Target, an IPExxxVDY family protein from Flavobacterium: MKNLFRQKRTTVNTIELIDYPSNSLGFHLGQYLFKKGFNPCTILEKEDIYRLLITKDTSVKEQFGMYFYLFGNGDASFDTLSEMLVGLLAYPFDIKHFCNQYKAGKNALRFYDLDHYKMLHLPLDRIKDTFLIR

Starting design, a 67-residue minibinder: SSEEILELLIQAAKAMSRYLDTSDPREREALREEIENLIAKIEQRPDQIDESDWYLVEFFRQRLLEA

Modelled complex:
Amino acid sequence: MKNLFRQKRTTVNTIELIDYPSNSLGFHLGQYLFKKGFNPCTILEKEDIYRLLITKDTSVKEQFGMYFYLFGNGDASFDTLSEMLVGLLAYPFDIKHFCNQYKAGKNALRFYDLDHYKMLHLPLDRIKDTFLIR
Amino acid sequence: SSEEILELLIQAAKAMSRYLDTSDPREREALREEIENLIAKIEQRPDQIDESDWYLVEFFRQRLLEA
Repeated sequence: MKNLFRQKRTTVNTIELIDYPSNSLGFHLGQYLFKKGFNPCTILEKEDIYRLLITKDTSVKEQFGMYFYLFGNGDASFDTLSEMLVGLLAYPFDIKHFCNQYKAGKNALRFYDLDHYKMLHLPLDRIKDTFLIR
Repeated sequence: SSEEILELLIQAAKAMSRYLDTSDPREREALREEIENLIAKIEQRPDQIDESDWYLVEFFRQRLLEA
């Protein structure tokens, strides 16, 4: 039963990620995970990929802004809406930033539901250029 | 050129975005044809395509099959 529950979780070897081409999504993900102090074998979370595509830094405010970006892109999941609400409660004076993130996500082409695990070897900038992620 | 291929990729991503969002079967079929035509145009210039562009082309094909 627990194997069925975990079939959608992907583990990733952080050391293997840093061997990816230096301009790739995988290399940047590996650097990010290594700076966070994660174990060499960690669970790949799609939120870490979204953070690399969307945010400028690792701040908590930027992470909440990421969910507004994802909502603008089409992600109306409970997790996204819940994080947006938490962000508004945590940062009530930053609503202009969150609105700008929503608008940017709406202007980007739909990417929120892609299988980003299969894109790890692709150049990060090429992904962002193709889907108009700014 | 690399910029020409990128423009075709952007058009394919735009059509794919609409294809995934619409429930109108006539619109879906028109968008499928549009995406297939864009892929064909990209494939007509294999000397201008790098490995990452080929992967994105195959990614778009796979999303069309998954409906």

The site combined a helical stretch of the target, carrying K118, M119, R126, D129, T130 and F131, with loop residues including L109, R110, L114 and L122. The binder met it with helices 1 and 3, making largely nonpolar contacts flanked by salt bridges. All structures and outcomes here came from a prediction model, and real binding may differ. Changes always refer to binder residues.

## Round 1

L6E+A13F+S52I altered both helices. L6 had rested against target R126 and D129, A13 against F131, and S52 against P123. With these changes, the binder was predicted to bind far worse than the starting design. It could not be placed reliably. Larger side chains at 13 and 52 may have crowded the interface, and glutamate may have repelled D129.

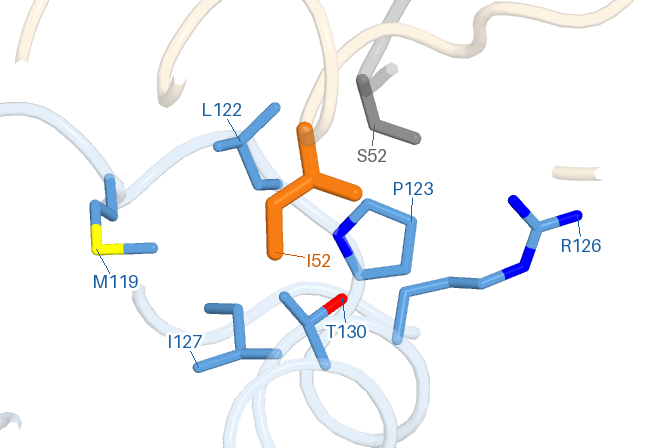
S52I near target P123 and R126, with the old side chain gray, the new one orange and target residues blue. The close-ups each come from a single predicted structure, whose polar contacts are dashed; a bond that most other predictions lack is treated as absent in the text.

## Round 2

In L6S+L56I+Q62H, L6 had contacted target R126 and D129, L56 had leaned on L122, and Q62 had grazed K118. The set was predicted to be highly detrimental relative to the running best. No dependable arrangement emerged. Serine removes nonpolar surface, and isoleucine's early branch may have fitted L122 poorly.

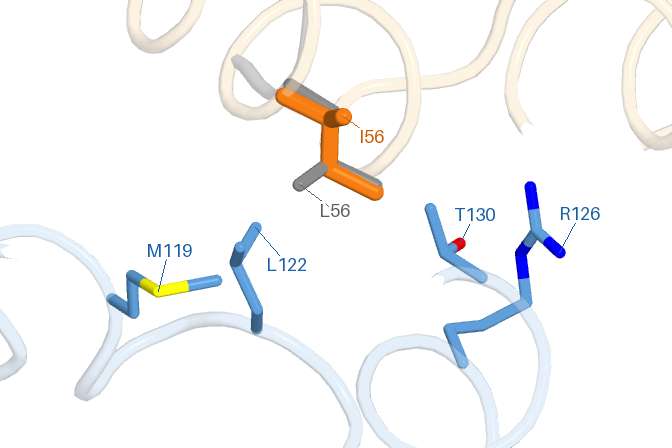
L56I with target M119, L122, R126 and T130.

## Round 3

K14R+S17N changed helix 1, where K14 lay along target L109 and S17 brushed R110. Swapping these in gave a much weaker predicted binder. Its position was uncertain. Both changes are chemically mild, and the contacts did not explain so large a drop.

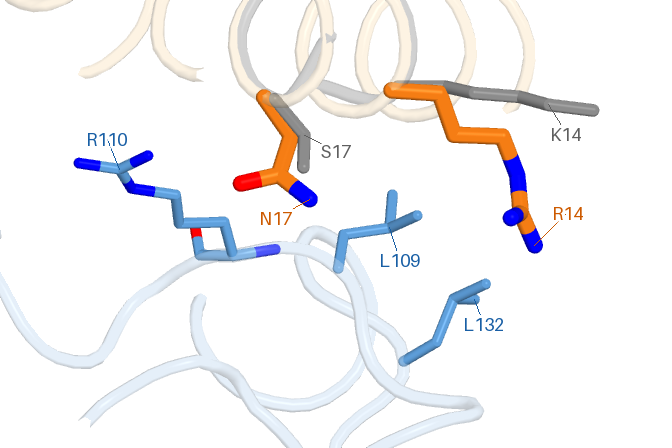
S17N+K14R laid onto the earlier pose, with target L109, R110 and L132.

## Round 4

P46A+L56M+F59W changed a loop proline with no lasting target contact and the helix 3 residues facing target L122 and L114, respectively. Edited this way, the binder was expected to bind less strongly. Its docking was unresolved. Tryptophan may have been too broad beside L114, or methionine too flexible beside L122.

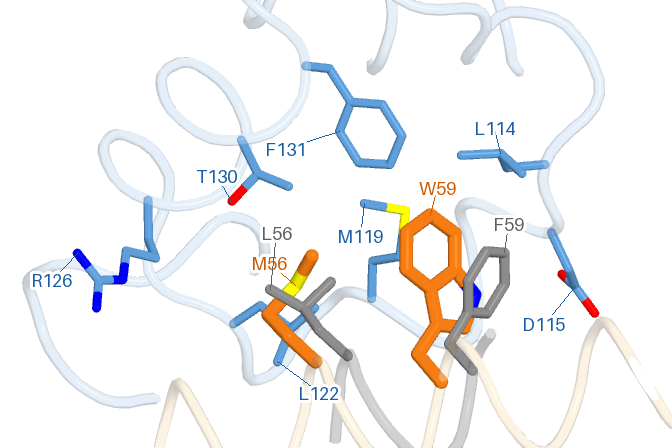
F59W+L56M with target L114, M119, L122 and F131.

## Round 5

Next came I5Y+Y55S+R63D. I5 had skimmed target R126. Y55 had hydrogen-bonded to the K118 backbone and lain across K118, M119, H121 and L122, while R63 had formed a salt bridge with D113 close to the like-charged R110. The variant was a far worse predicted binder than the running best. No clear complex formed. Plausibly, serine gave up the ring's broad contact and aspartate repelled D113.

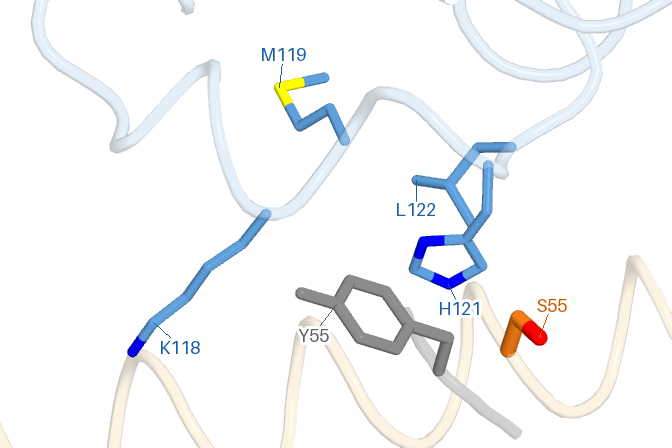
Y55S with target K118, M119, H121 and L122.

## Round 6

L6F+L56A replaced the leucine against target R126 and D129 and the one against L122. With this pair, predicted binding was far worse. The placement was unreliable. Alanine probably could not reach L122, and a rigid ring at 6 may have fitted badly.

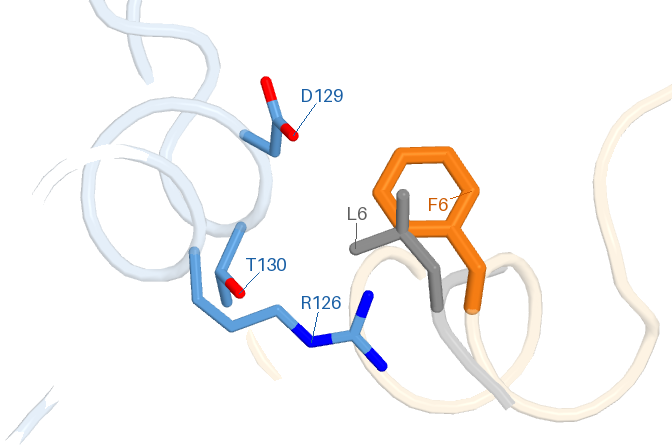
L6F laid onto the earlier pose, with target R126, D129 and T130.

## Round 7

K14L+L20I changed the helix 1 residues touching target L109 and R110, respectively. The pair was computed to be very detrimental to binding. The binder found no definite seat. Leucine beside L109 looks chemically reasonable, so the contacts offered little explanation.

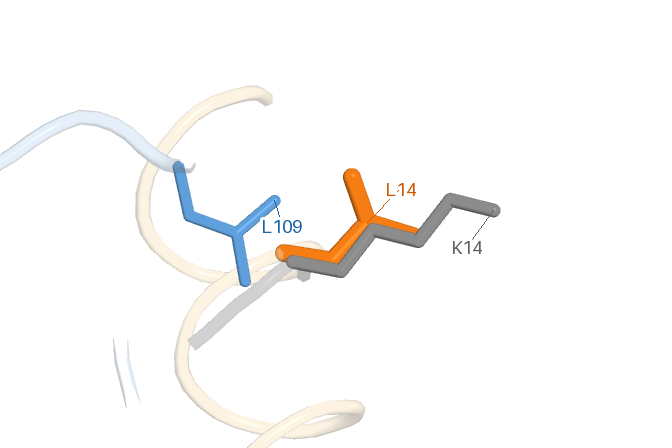
K14L with target L109.

## Round 8

In L6I+I10F, L6 had sat by target R126 and D129, and I10 against T130 and L132. The swap left a much weaker binder in the prediction. Its orientation stayed doubtful. Phenylalanine may have needed more room than T130 and L132 allowed.

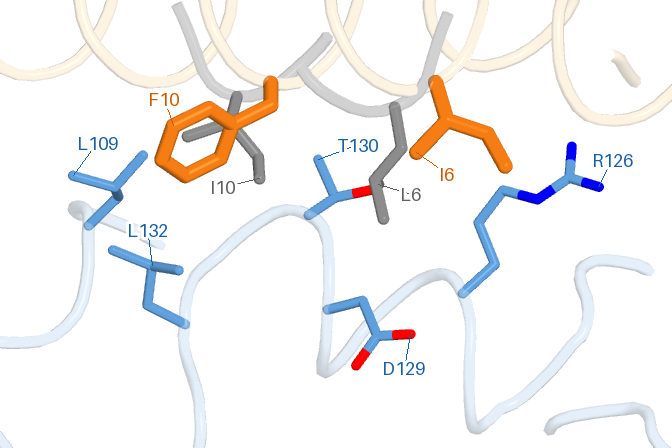
I10F+L6I with target R126, D129, T130 and L132.

## Round 9

L8M+S17N changed L8, which had no persistent target contact, and S17, at the fringe of target R110. So edited, the binder was expected to bind far less strongly. Its placement was again uncertain. Sharing S17N with round 3 made asparagine a suspect, although it was never tested alone.

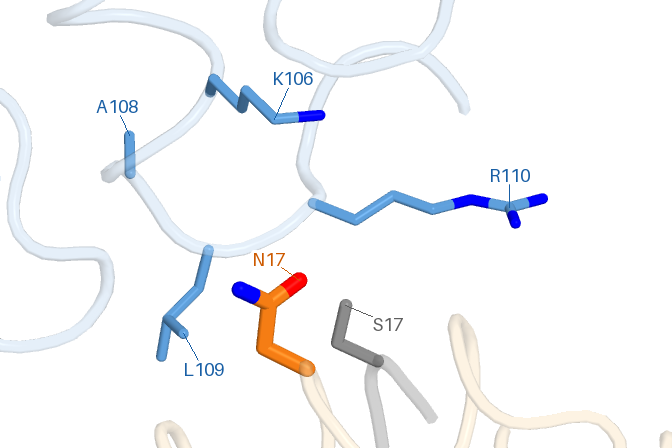
S17N with target A108, L109 and R110.

## Round 10

In S2Y+L20D+F59Y, S2 had grazed target R126, L20 had rested on R110, and F59 on L114. This variant was predicted to be far worse than the running best. No convincing complex resulted. Aspartate may have lost contact with the nonpolar stem of R110, and tyrosine may have pushed a hydroxyl into greasy surroundings.

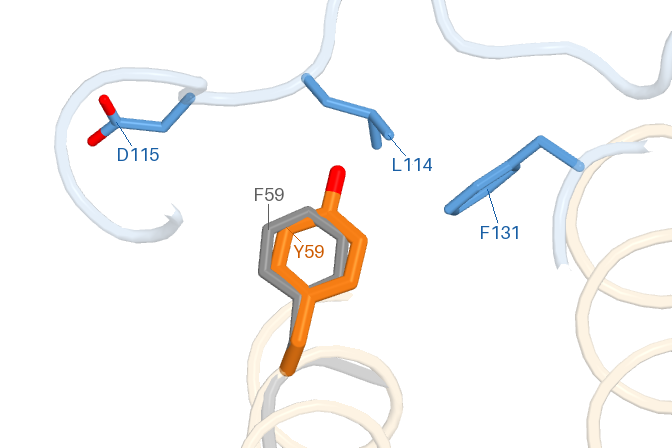
F59Y laid onto the earlier pose, with target L114, D115 and F131.

## Round 11

A13G+Y55W changed the alanine against target F131 and the tyrosine spanning K118, M119, H121 and L122. With both made, the binder was expected to bind far worse. It lacked a well-defined position. Glycine removes the contacting methyl and tends to loosen helices, while tryptophan is bulkier and lacks tyrosine's hydroxyl; either could have mattered.

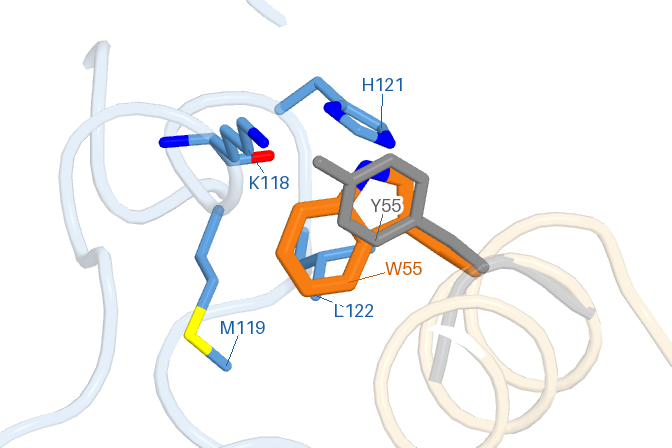
Y55W laid onto the earlier pose, with target K118, M119, H121 and L122.

## Round 12

L9P+K14E changed L9, lightly touching target R126 and T130, and K14, beside L109. The predicted effect on binding was severely detrimental. The binder could not be located with confidence. Proline interrupts backbone hydrogen bonding and probably disturbed helix 1, obscuring any effect of the charge reversal.

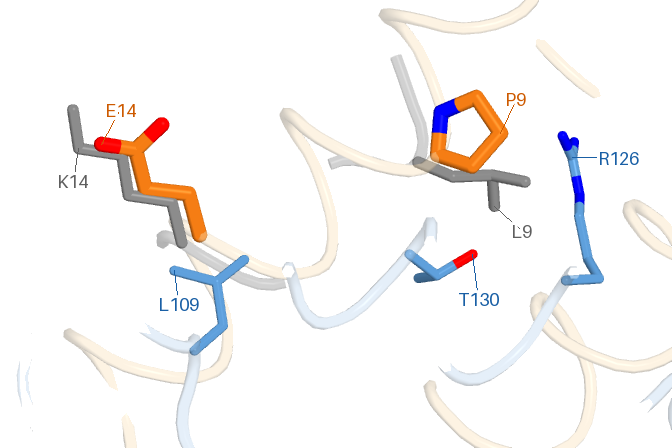
K14E+L9P with target L109, R126 and T130.

## Round 13

In I10V+S17Y, I10 had met target T130 and L132, and S17 had just reached R110. These substitutions produced a much weaker modelled binder. No trustworthy arrangement appeared. Tyrosine may have been too large at 17, and valine trims nonpolar contact without offering a hydrogen bond.

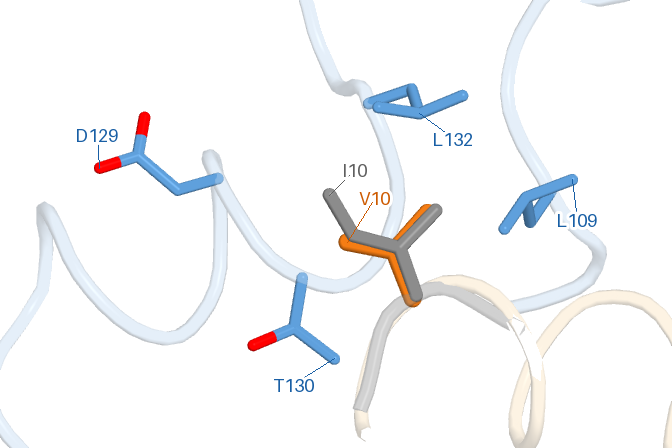
I10V laid onto the earlier pose, with target D129, T130 and L132.

## Round 14

L6K+Y55R put positive charges where leucine had touched target R126 and D129 and tyrosine had covered K118, M119, H121 and L122. The binder was then predicted to bind far less strongly. Its docking was ambiguous. Repulsion from R126 and K118 was a plausible cause, as was losing the ring.

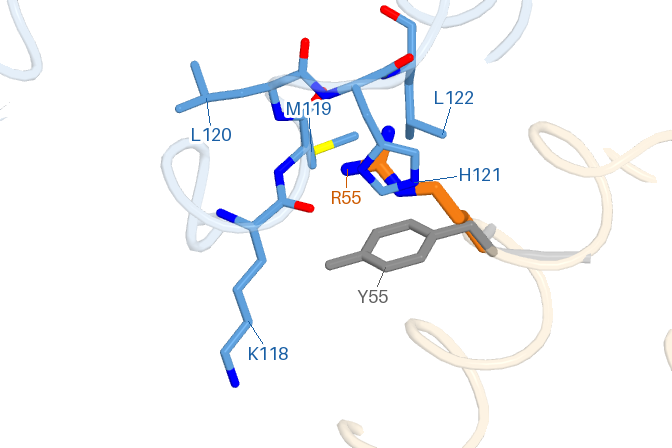
Y55R laid onto the earlier pose, with target K118, M119, H121 and L122.

## Round 15

L20W+D21Y+D53Y introduced aromatics. L20 had lain on target R110, while D21 and D53 had formed salt bridges with R110 and R126, respectively. The variant was a far worse computed binder than the running best. It had no settled position. Neutral tyrosines cannot replace those charge pairs, which probably contributed.

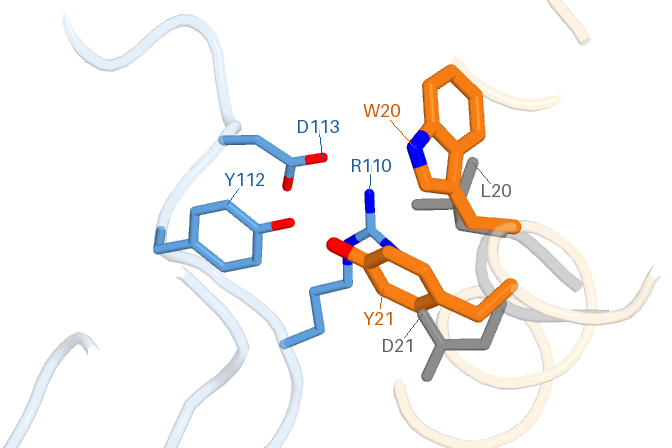
D21Y+L20W laid onto the earlier pose, with target R110, Y112 and D113.

## Round 16

In S2A+I10V+L20N, S2 had brushed target R126, I10 had contacted T130 and L132, and L20 had contacted R110. With these changes, predicted binding was worse.

Here the binder shifted. A2 still grazed R126, but V10 now met target D129 and N20 only skimmed L109. Binder A13 moved from F131 to L132, M16 reached L109 and L56 reached R126, while L6 lost D129 and K14 lost L109. The changes at 10 and 20 may have let helix 1 slide. The starting design remained the running best.

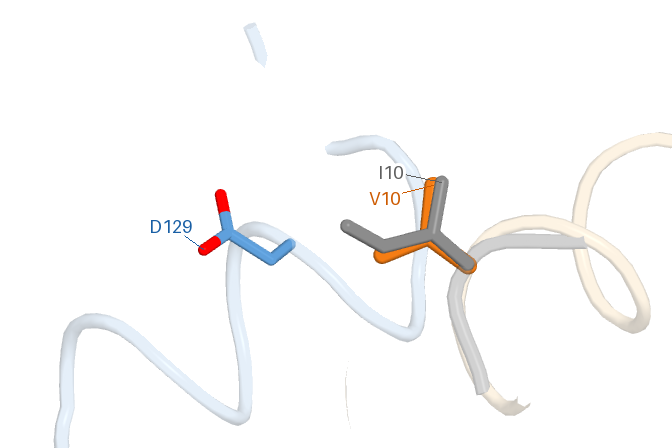
I10V with target D129, the old binder laid onto the new pose.

## Round 17

K14R+S23D+S52A changed K14, against target L109, the loop residue S23, with no regular target contact, and S52, against P123. The set was predicted to be beneficial, and all three changes were carried forward.

R14 kept the L109 contact, A52 touched R126 as well as P123, and D23 made no lasting contact. Binder S17 gained a hydrogen bond to the target R110 backbone, and E66 a salt bridge with K118. Alanine, small and helix-friendly, may have seated helix 3 more snugly, though no change was isolated. K14R's presence here added to the suspicion of S17N in round 3.

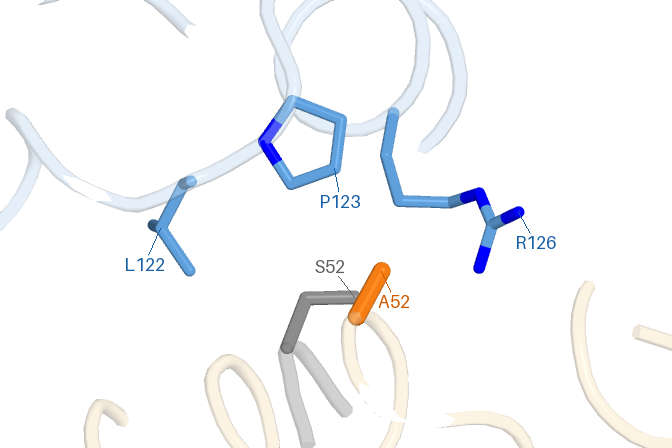
S52A with target L122, P123 and R126.

## Round 18

S1W+L6H+L20D was made on the new running best. S1 had no consistent target contact, L6 rested on target D129, and L20 lay on R110, also hydrogen-bonding to it through the backbone. Swapping these in gave a far weaker predicted binder. Its placement was unreliable. Polar replacements for both leucines probably cost nonpolar contact.

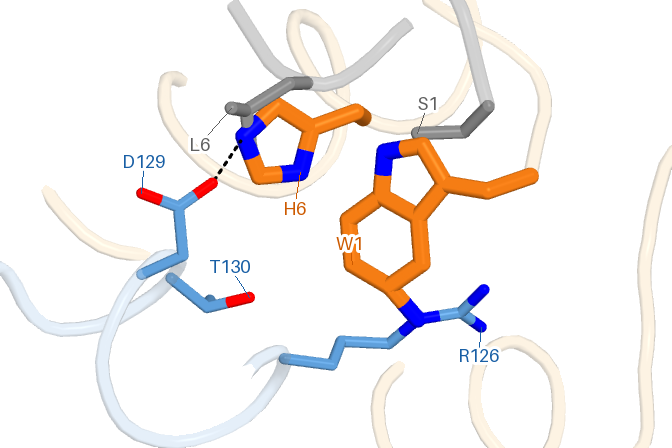
L6H+S1W with target R126, D129 and T130.

## Round 19

In I10T+R63H, I10 had sat against target T130 and L132, while R63 by now only grazed D113, L114 and D115. So edited, the binder was expected to bind more strongly, and both changes were kept.

T10 retained L132 and hydrogen-bonded to the target T130 backbone. Threonine is about valine's size, so its hydroxyl may explain the contrast with the I10V variants. H63 lay against target F5 and L114 and hydrogen-bonded to the D115 backbone, suggesting that a compact polar ring suited this spot. Binder F59 and Q62 also gained contact with K118. The credit could not be divided between the two changes.

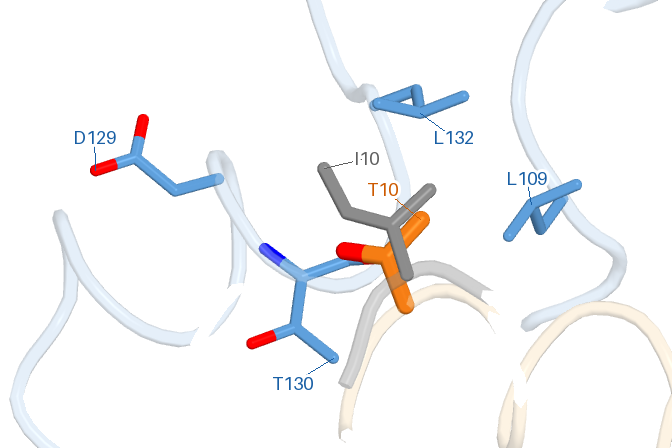
I10T with target L109, D129, T130 and L132.

## The final design

The round 19 design was the best overall, carrying I10T+K14R+S23D+S52A+R63H: SSEEILELLTQAARAMSRYLDTDDPREREALREEIENLIAKIEQRPDQIDEADWYLVEFFRQHLLEA

It was predicted to bind far better than the start, with a confidently modelled interface. In that model, binder D23 also paired with target K2 and D50 with R126, while F60 rested on F131.

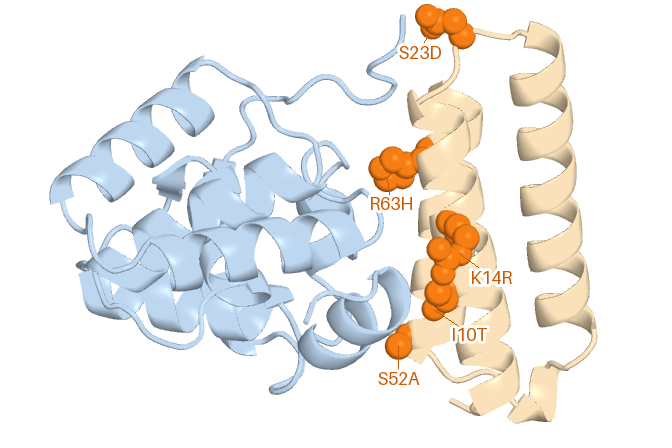
The final complex, with the target pale blue, the binder pale orange and side chains differing from the start as orange spheres.

## What this target wants

On helix 3, the predictions favored Y55 across target H121 and L122, L56 against L122, F59 against L114, K118 and M119, and F60 against F131, with a small alanine at 52. On helix 1, they favored leucines at 6 and 20, alanine at 13 facing F131, serine at 17, and a long lysine or arginine at 14 along L109.

Threonine at 10 and histidine at 63 supplied hydrogen bonds to the target backbone while keeping close side-chain contact. Acidic residues suited the target's positive charges: D21 for R110, D23 for K2, D50 and D53 for R126, and E66 for K118.

The predictions disfavored extra bulk at 10, 13, 17 and 52, polar replacements for the interface leucines, substitutes for Y55 or F59, loss of the D21 and D53 salt bridges, and proline or glycine within helix 1. Since every round combined changes, each single-position preference remains an inference.